The starting design is an antibody Fv modelled against a DUF1573 domain-containing protein from Candidatus Roizmanbacteria. All structures and outcomes here are computed, and none is measured.

Target: MIKKDQSEDRSANFKIKNVGQKSLQLSNINSSCNCTFGQVVIDGKESEVFGMHNVSDFAGEVLPGKEVIIKVTYRPSIMPVYGVVEREVYVNTNDPENPKLVFKVKATVN

Starting design: VH: QVQLQESGPGLVKPSETLSLTCTVSGGSFSKVTFSWVRQPPGKGLEWIGYINTRGLDIYNPSLKSRLTISVDMSKSQFSLTLSSATAADTAVYYCARNGGSEGDIYFAYWGQGTLVTVSS VL: DIVMTQSPLSLPVTPGEPASISCRSSQSLLFDDGNNYLAWYLQKPGQSPQLLIYLASNRASGVPDRFSGSGSGTDFTLKISRVEAEDVGVYYCMQDFEFPLTFGQGTRLEIK

Numbering runs sequentially along each chain. Heavy-chain CDR-H2 lies against target Asn28, Asn30, Tyr90 and Lys100, while CDR-H3 meets target Met52 and His53. Light-chain CDR-L3 hydrogen-bonds to the backbone of target Ser32 and Asn34, and CDR-L1 covers target Arg75, Ile78 and Met79. This design is the first lead.

## Candidate 1

With heavy-chain p.Leu56Phe and light-chain p.Asp96Glu and p.Glu98Met, the starting design is predicted to be outperformed. Phe56 trades target Val55 for Tyr90, plausibly a good partner for its ring. Glu96 keeps the contacts with target His53, and Met98 exchanges a salt bridge to target Arg87 for packing on Met79. No substitution can be credited alone, and all three carry forward.

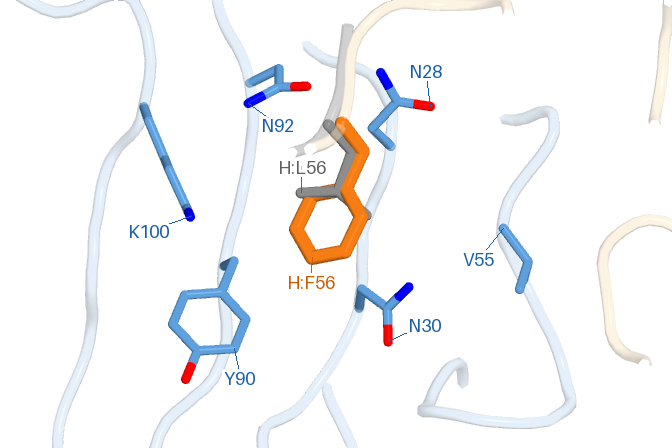
Heavy-chain p.Leu56Phe near target Asn28, Asn30 and Tyr90, with the old side chain gray, the new one orange and target residues blue. Each close-up shows one of several predicted models, with close polar atoms joined by dashes; the text follows the consensus of the predictions, so the two can differ.

## Candidate 2

The variant with heavy-chain p.Gly55Thr and p.Asp57Gln and light-chain p.Glu96Asn is predicted to bind more loosely than the current lead. Neutral Gln57 cannot keep the salt bridge to target Lys100, and the shorter Asn96 stops packing on target His53. Both retain their backbone hydrogen bonds, while Thr55 only grazes the target.

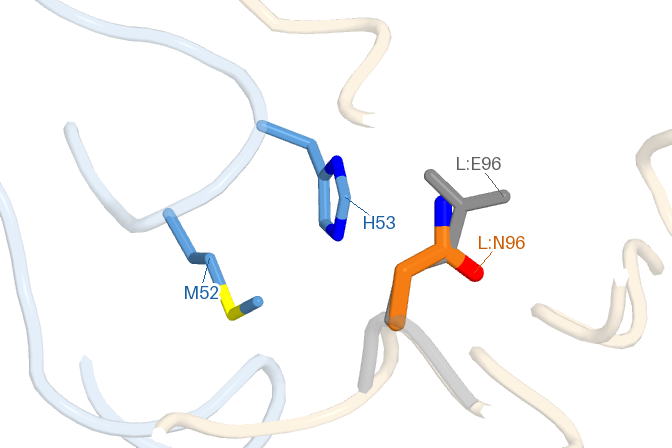
Light-chain p.Glu96Asn beside target Met52 and His53.

## Candidate 3

With heavy-chain p.Arg54Pro and p.Gly55Leu and light-chain p.Phe31Leu, predicted engagement fades sharply. Pro54 loses all of arginine's hydrogen bonds to target Asn28 and Ser56, a likely cost of a residue with no donor groups. Leu55 sits at the margin, and Leu31 no longer reaches target Phe37.

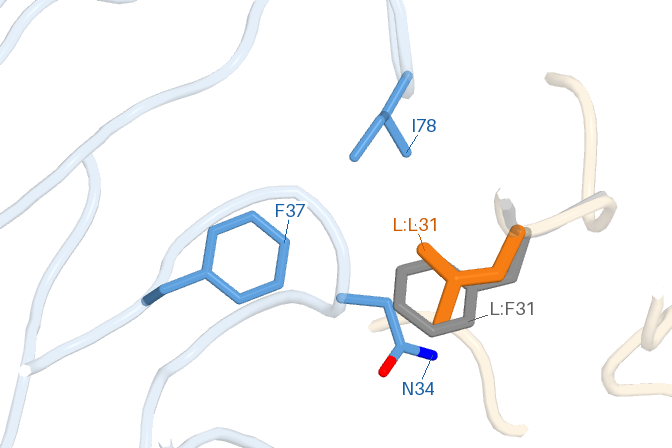
Light-chain p.Phe31Leu beside target Asn34, Phe37 and Ile78.

## Candidate 4

Carrying heavy-chain p.Arg54Leu and light-chain p.Tyr37Ile and p.Phe99Ala, the binder is predicted to fall far below the current lead. The complex cannot be modelled reliably, so the new contacts are unknown. The replaced residues engage target Asn28, His53, and Ser32 with Met52, respectively, so three sites may weaken together.

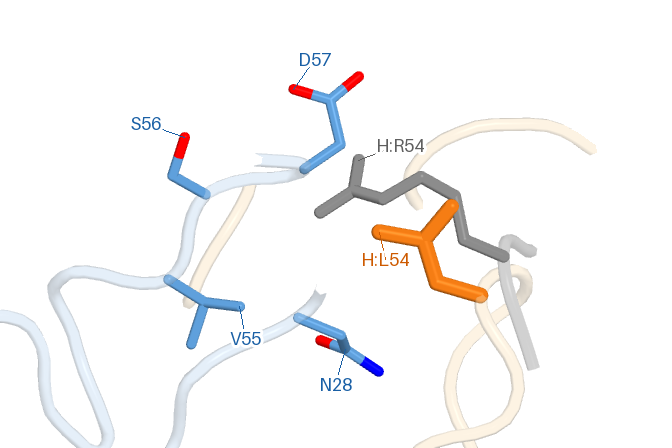
Heavy-chain p.Arg54Leu with target Asn28, Ser56 and Asp57.

## Candidate 5

Heavy-chain p.Phe56Tyr with light-chain p.Gln27Val and p.Phe99Glu is predicted to be strongly affinity-reducing. Tyr56 hydrogen-bonds to target Asn30 but leaves Asn28, and Val27 loses target Val81. Glu99 gains a hydrogen bond to target Tyr90 but gives up Met52. The new polar contacts apparently cannot offset the lost packing and other bonds broken at heavy-chain Arg54 and light-chain Asp32.

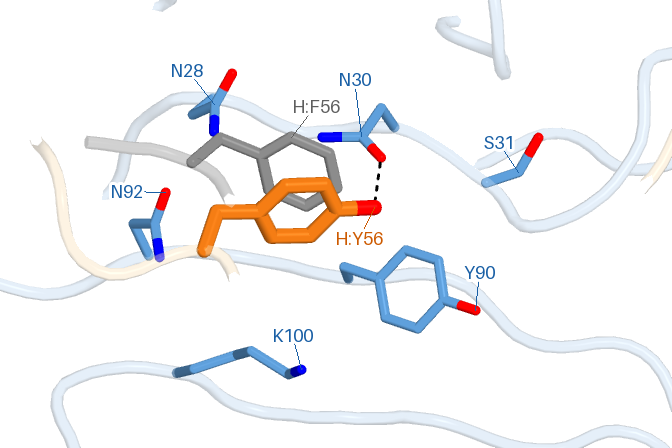
Heavy-chain p.Phe56Tyr among target Asn28, Asn30, Tyr90 and Lys100.

## Candidate 6

With heavy-chain p.Gly103Leu and light-chain p.Tyr37Arg and p.Phe99Lys, the modelled interaction is greatly weakened. No dependable binding geometry emerges. All three original residues touch target Met52 or His53, a patch that may tolerate added bulk and positive charge poorly.

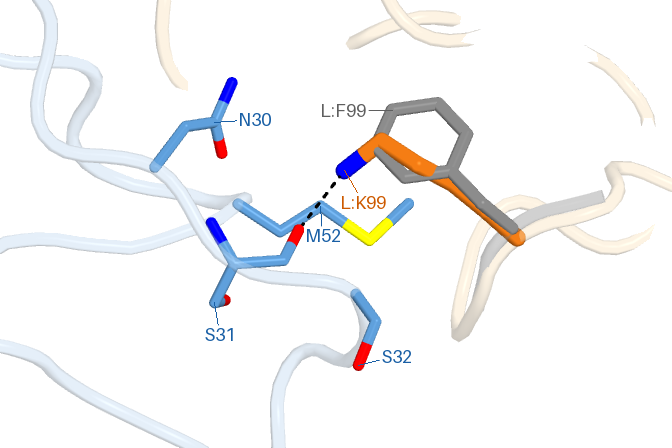
Light-chain p.Phe99Lys with target Ser32 and Met52.

## Candidate 7

If heavy-chain p.Phe56Ile and light-chain p.Phe31Leu and p.Leu101Val are introduced, the current lead is expected to remain much the better binder. Ile56 loses target Tyr90, Leu31 loses target Phe37, and Val101 withdraws from a marginal contact with target Met52. Each stays hydrophobic but shrinks, suggesting that reach matters.

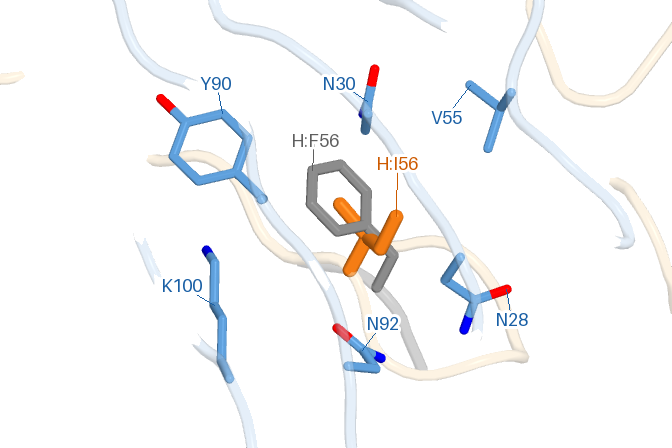
Heavy-chain p.Phe56Ile near target Asn28, Asn30 and Tyr90.

## Candidate 8

The variant with heavy-chain p.Asn98Ser and p.Phe107Leu and light-chain p.Phe31Asp is predicted to bind more tightly than the current lead. Asp31 replaces broad packing with a hydrogen bond to target Asn34, whose amide suits a carboxylate. Neither heavy-chain site contacts the target steadily, though either could act indirectly. Elsewhere, heavy-chain Tyr50 bonds to target Asn30 and Phe56 reaches target Lys100. All three substitutions carry forward.

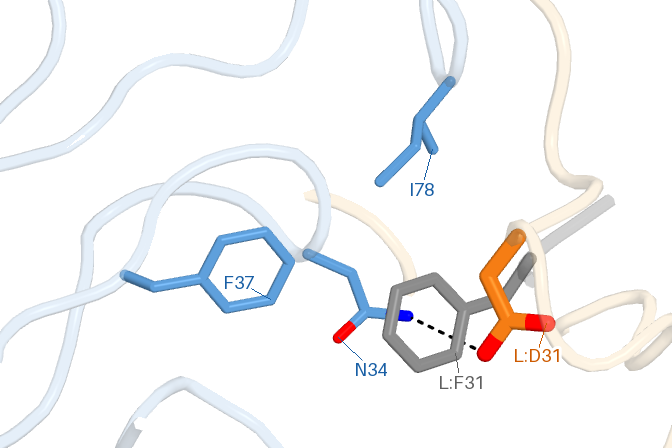
Light-chain p.Phe31Asp beside target Asn34, Phe37 and Ile78.

## Candidate 9

With heavy-chain p.Ile105Phe and p.Ala108Asp and light-chain p.Asp31Tyr, modelled engagement drops steeply. Phe105 packs on target Met52 and His53 as isoleucine does, and Asp108 makes no stable target contact. Tyr31 restores packing on target Ile78 but loses the Asn34 hydrogen bond. Heavy-chain Asn52 also releases target Asn28.

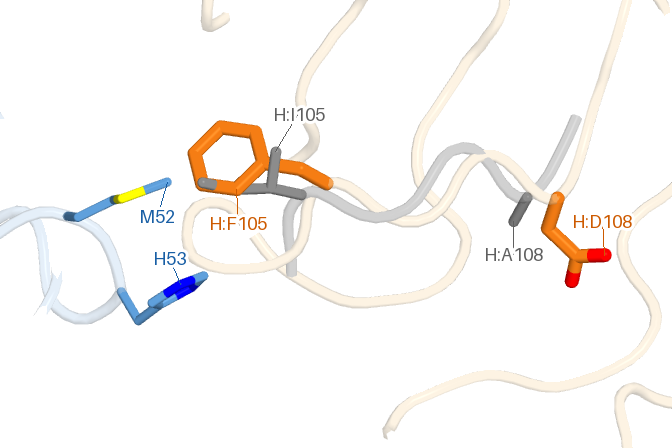
Heavy-chain p.Ile105Phe and p.Ala108Asp, with target Met52 and His53.

## Candidate 10

The binder carrying heavy-chain p.Gly55Leu and p.Gly103Ser and light-chain p.Asp31Leu is predicted to underperform the current lead. Ser103 adds a hydrogen bond to the backbone of target Val55, and Leu55 remains peripheral. Leu31 packs on target Asn34 but cannot hydrogen-bond through its side chain, which may outweigh the gain.

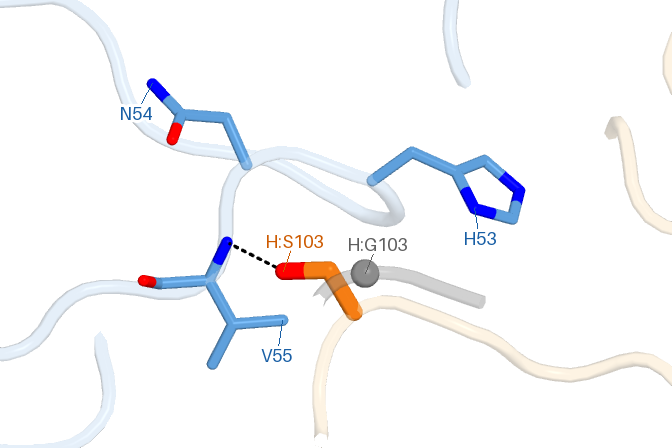
Heavy-chain p.Gly103Ser beside target His53, Asn54 and Val55.

## Candidate 11

Heavy-chain p.Gly55Thr with light-chain p.Met98Trp and p.Phe99Tyr is computed to be affinity-reducing. Trp98 adds packing on target Arg87, while Thr55 and Tyr99 keep their predecessors' contacts. These do not explain the decline, although light-chain Gln27 loses target Val81 and Phe97 loses target Cys33.

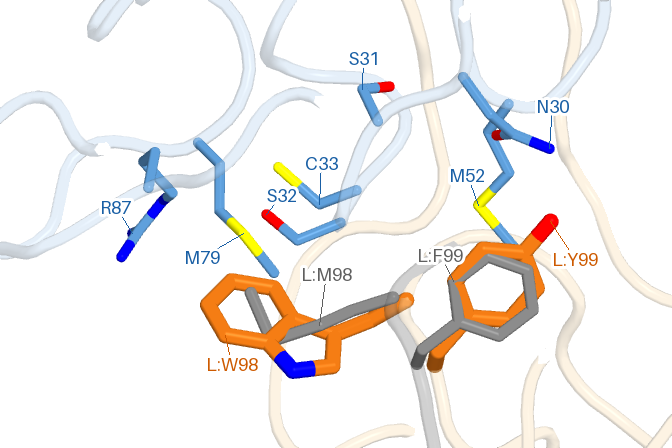
Light-chain p.Met98Trp and p.Phe99Tyr near target Ser32, Cys33, Met52 and Arg87.

## Candidate 12

With heavy-chain p.Asp57Leu and light-chain p.Ser28Ile and p.Tyr37Thr, the predicted interaction is much weaker. Leu57 keeps the backbone bond to target Lys100, and Ile28 packs on target Met79. The small Thr37, however, loses target His53. Hydrogen bonds from heavy-chain Tyr50 and Arg54 also break, so the cost may be spread widely.

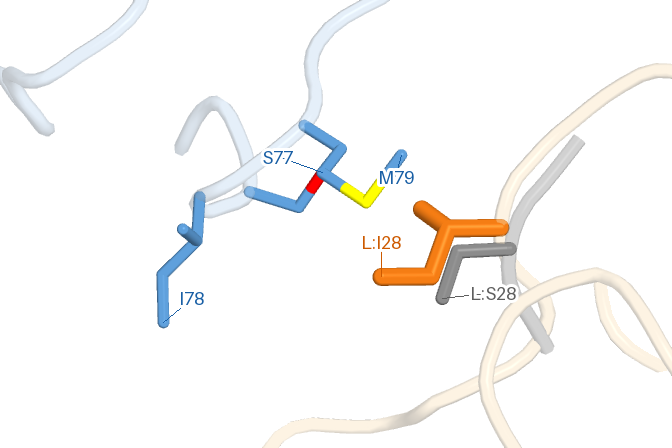
Light-chain p.Ser28Ile beside target Ser77, Ile78 and Met79.

## Candidate 13

If heavy-chain p.Gly103Arg and light-chain p.Glu96Ile and p.Leu101Gly are made, the current lead is expected to stay ahead. Arg103 packs on target His53 but loses its backbone hydrogen bond, and Ile96 loses both kinds of contact. Gly101 no longer brushes target Met52. A looser hold on His53 is a plausible cause.

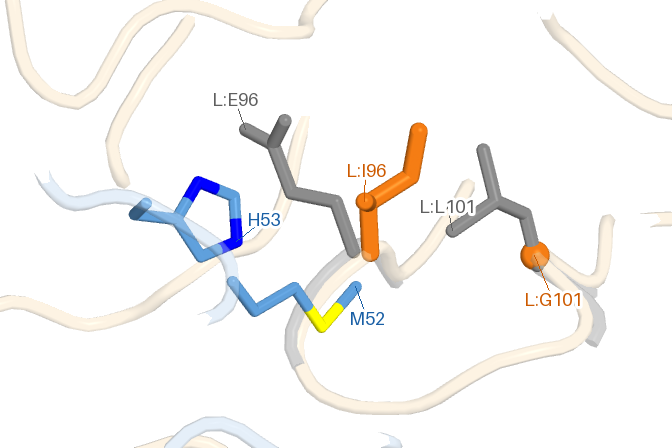
Light-chain p.Glu96Ile and p.Leu101Gly near target Met52 and His53.

## Candidate 14

The variant with heavy-chain p.Lys31Leu and p.Glu102Lys and light-chain p.Tyr37Asn is predicted to bind more tightly than the current lead. Lys102 hydrogen-bonds to target Asn54 and removes a negative charge that, in some earlier models, lies near target Asp57. Asn37 replaces packing on target His53 with hydrogen bonds to both His53 and Asn34, as its donor-and-acceptor amide allows. Leu31 only skims the target. The three carry forward together.

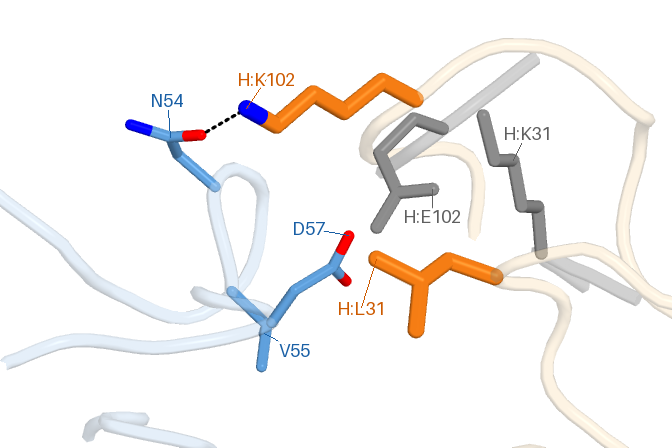
Heavy-chain p.Glu102Lys and p.Lys31Leu near target Asn54, Val55 and Asp57.

## Candidate 15

With heavy-chain p.Phe56Leu and p.Gly103Ser and light-chain p.Asp32Asn, engagement is expected to fade. Leu56 loses target Tyr90 and Lys100, and neutral Asn32 swaps the salt bridge with target Arg75 for a hydrogen bond to its backbone. Ser103 keeps its bond to target His53, but light-chain Asn37 loses its own.

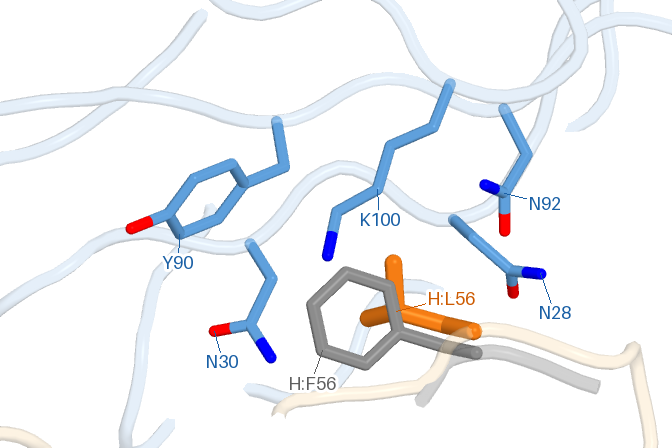
Heavy-chain p.Phe56Leu near target Asn28, Asn30, Tyr90 and Lys100.

## Candidate 16

Carrying heavy-chain p.Thr53Ser and p.Ile105Phe and light-chain p.Asp31Tyr, the binder is predicted to trail the current lead badly. Ser53 has no lasting target contact, and Phe105 adds bulk without new partners. Tyr31 packs on target Asn34, Phe37 and Ile78 but forfeits the hydrogen bond. Bonds to target Asn28, His53 and Asn54 also break. Phe105 and Tyr31 appear together in candidate 9 too, so their effects cannot be separated.

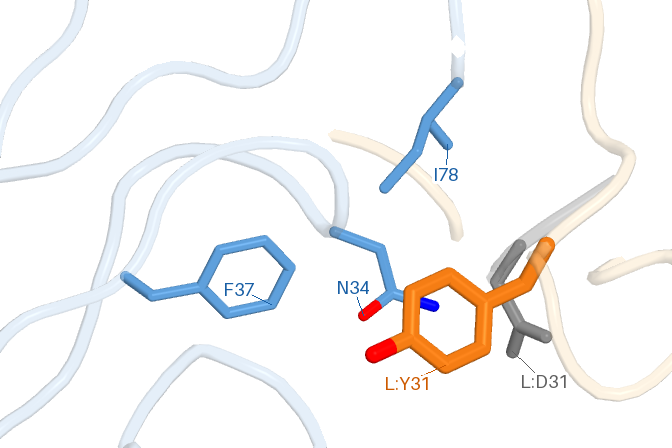
Light-chain p.Asp31Tyr beside target Asn34, Phe37 and Ile78.

## What the target favors

Candidate 14, which accumulates the substitutions of candidates 1 and 8, is the best overall. It has a confidently modelled interface and is predicted to bind far better than the starting design.

Final design: VH: QVQLQESGPGLVKPSETLSLTCTVSGGSFSLVTFSWVRQPPGKGLEWIGYINTRGFDIYNPSLKSRLTISVDMSKSQFSLTLSSATAADTAVYYCARSGGSKGDIYLAYWGQGTLVTVSS VL: DIVMTQSPLSLPVTPGEPASISCRSSQSLLDDDGNNNLAWYLQKPGQSPQLLIYLASNRASGVPDRFSGSGSGTDFTLKISRVEAEDVGVYYCMQEFMFPLTFGQGTRLEIK

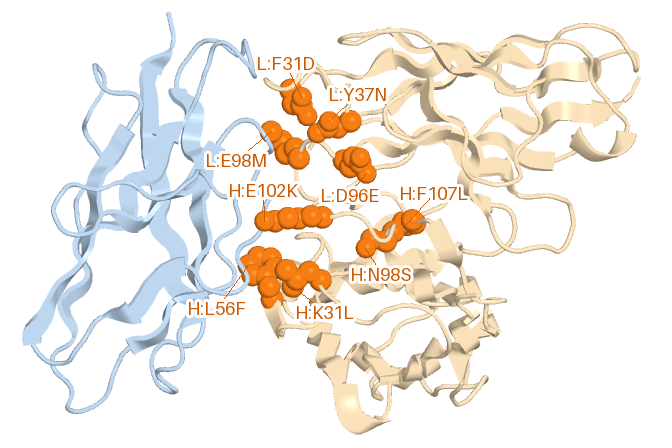
The final complex, with the target pale blue, the binder pale orange and side chains that differ from the start as orange spheres.

Because substitutions come in groups, preferences at single positions are inferences. In the heavy chain, the predictions favor hydrogen-bonding Tyr50, Asn52 and Arg54 against target Asn28 and Asn30, and Phe56 spanning those residues, Tyr90 and Lys100. They also favor Lys102 toward target Asn54, with Gly103 and Ile105 at the Met52–His53 patch.

In the light chain, they favor compact polar Asp31 and Asn37 at target Asn34, acidic Asp32 at Arg75, and Glu96 at His53. Phe97, Met98 and Phe99 supply hydrophobic packing along target Ser32 to Cys35, with the two phenylalanines also pairing with its backbone.

The predictions discourage replacing heavy-chain Arg54, Phe56 or light-chain Phe99, enlarging heavy-chain Gly55, Gly103 or Ile105, and exchanging the hydrogen bonds to target Asn34 and His53 for hydrophobic bulk.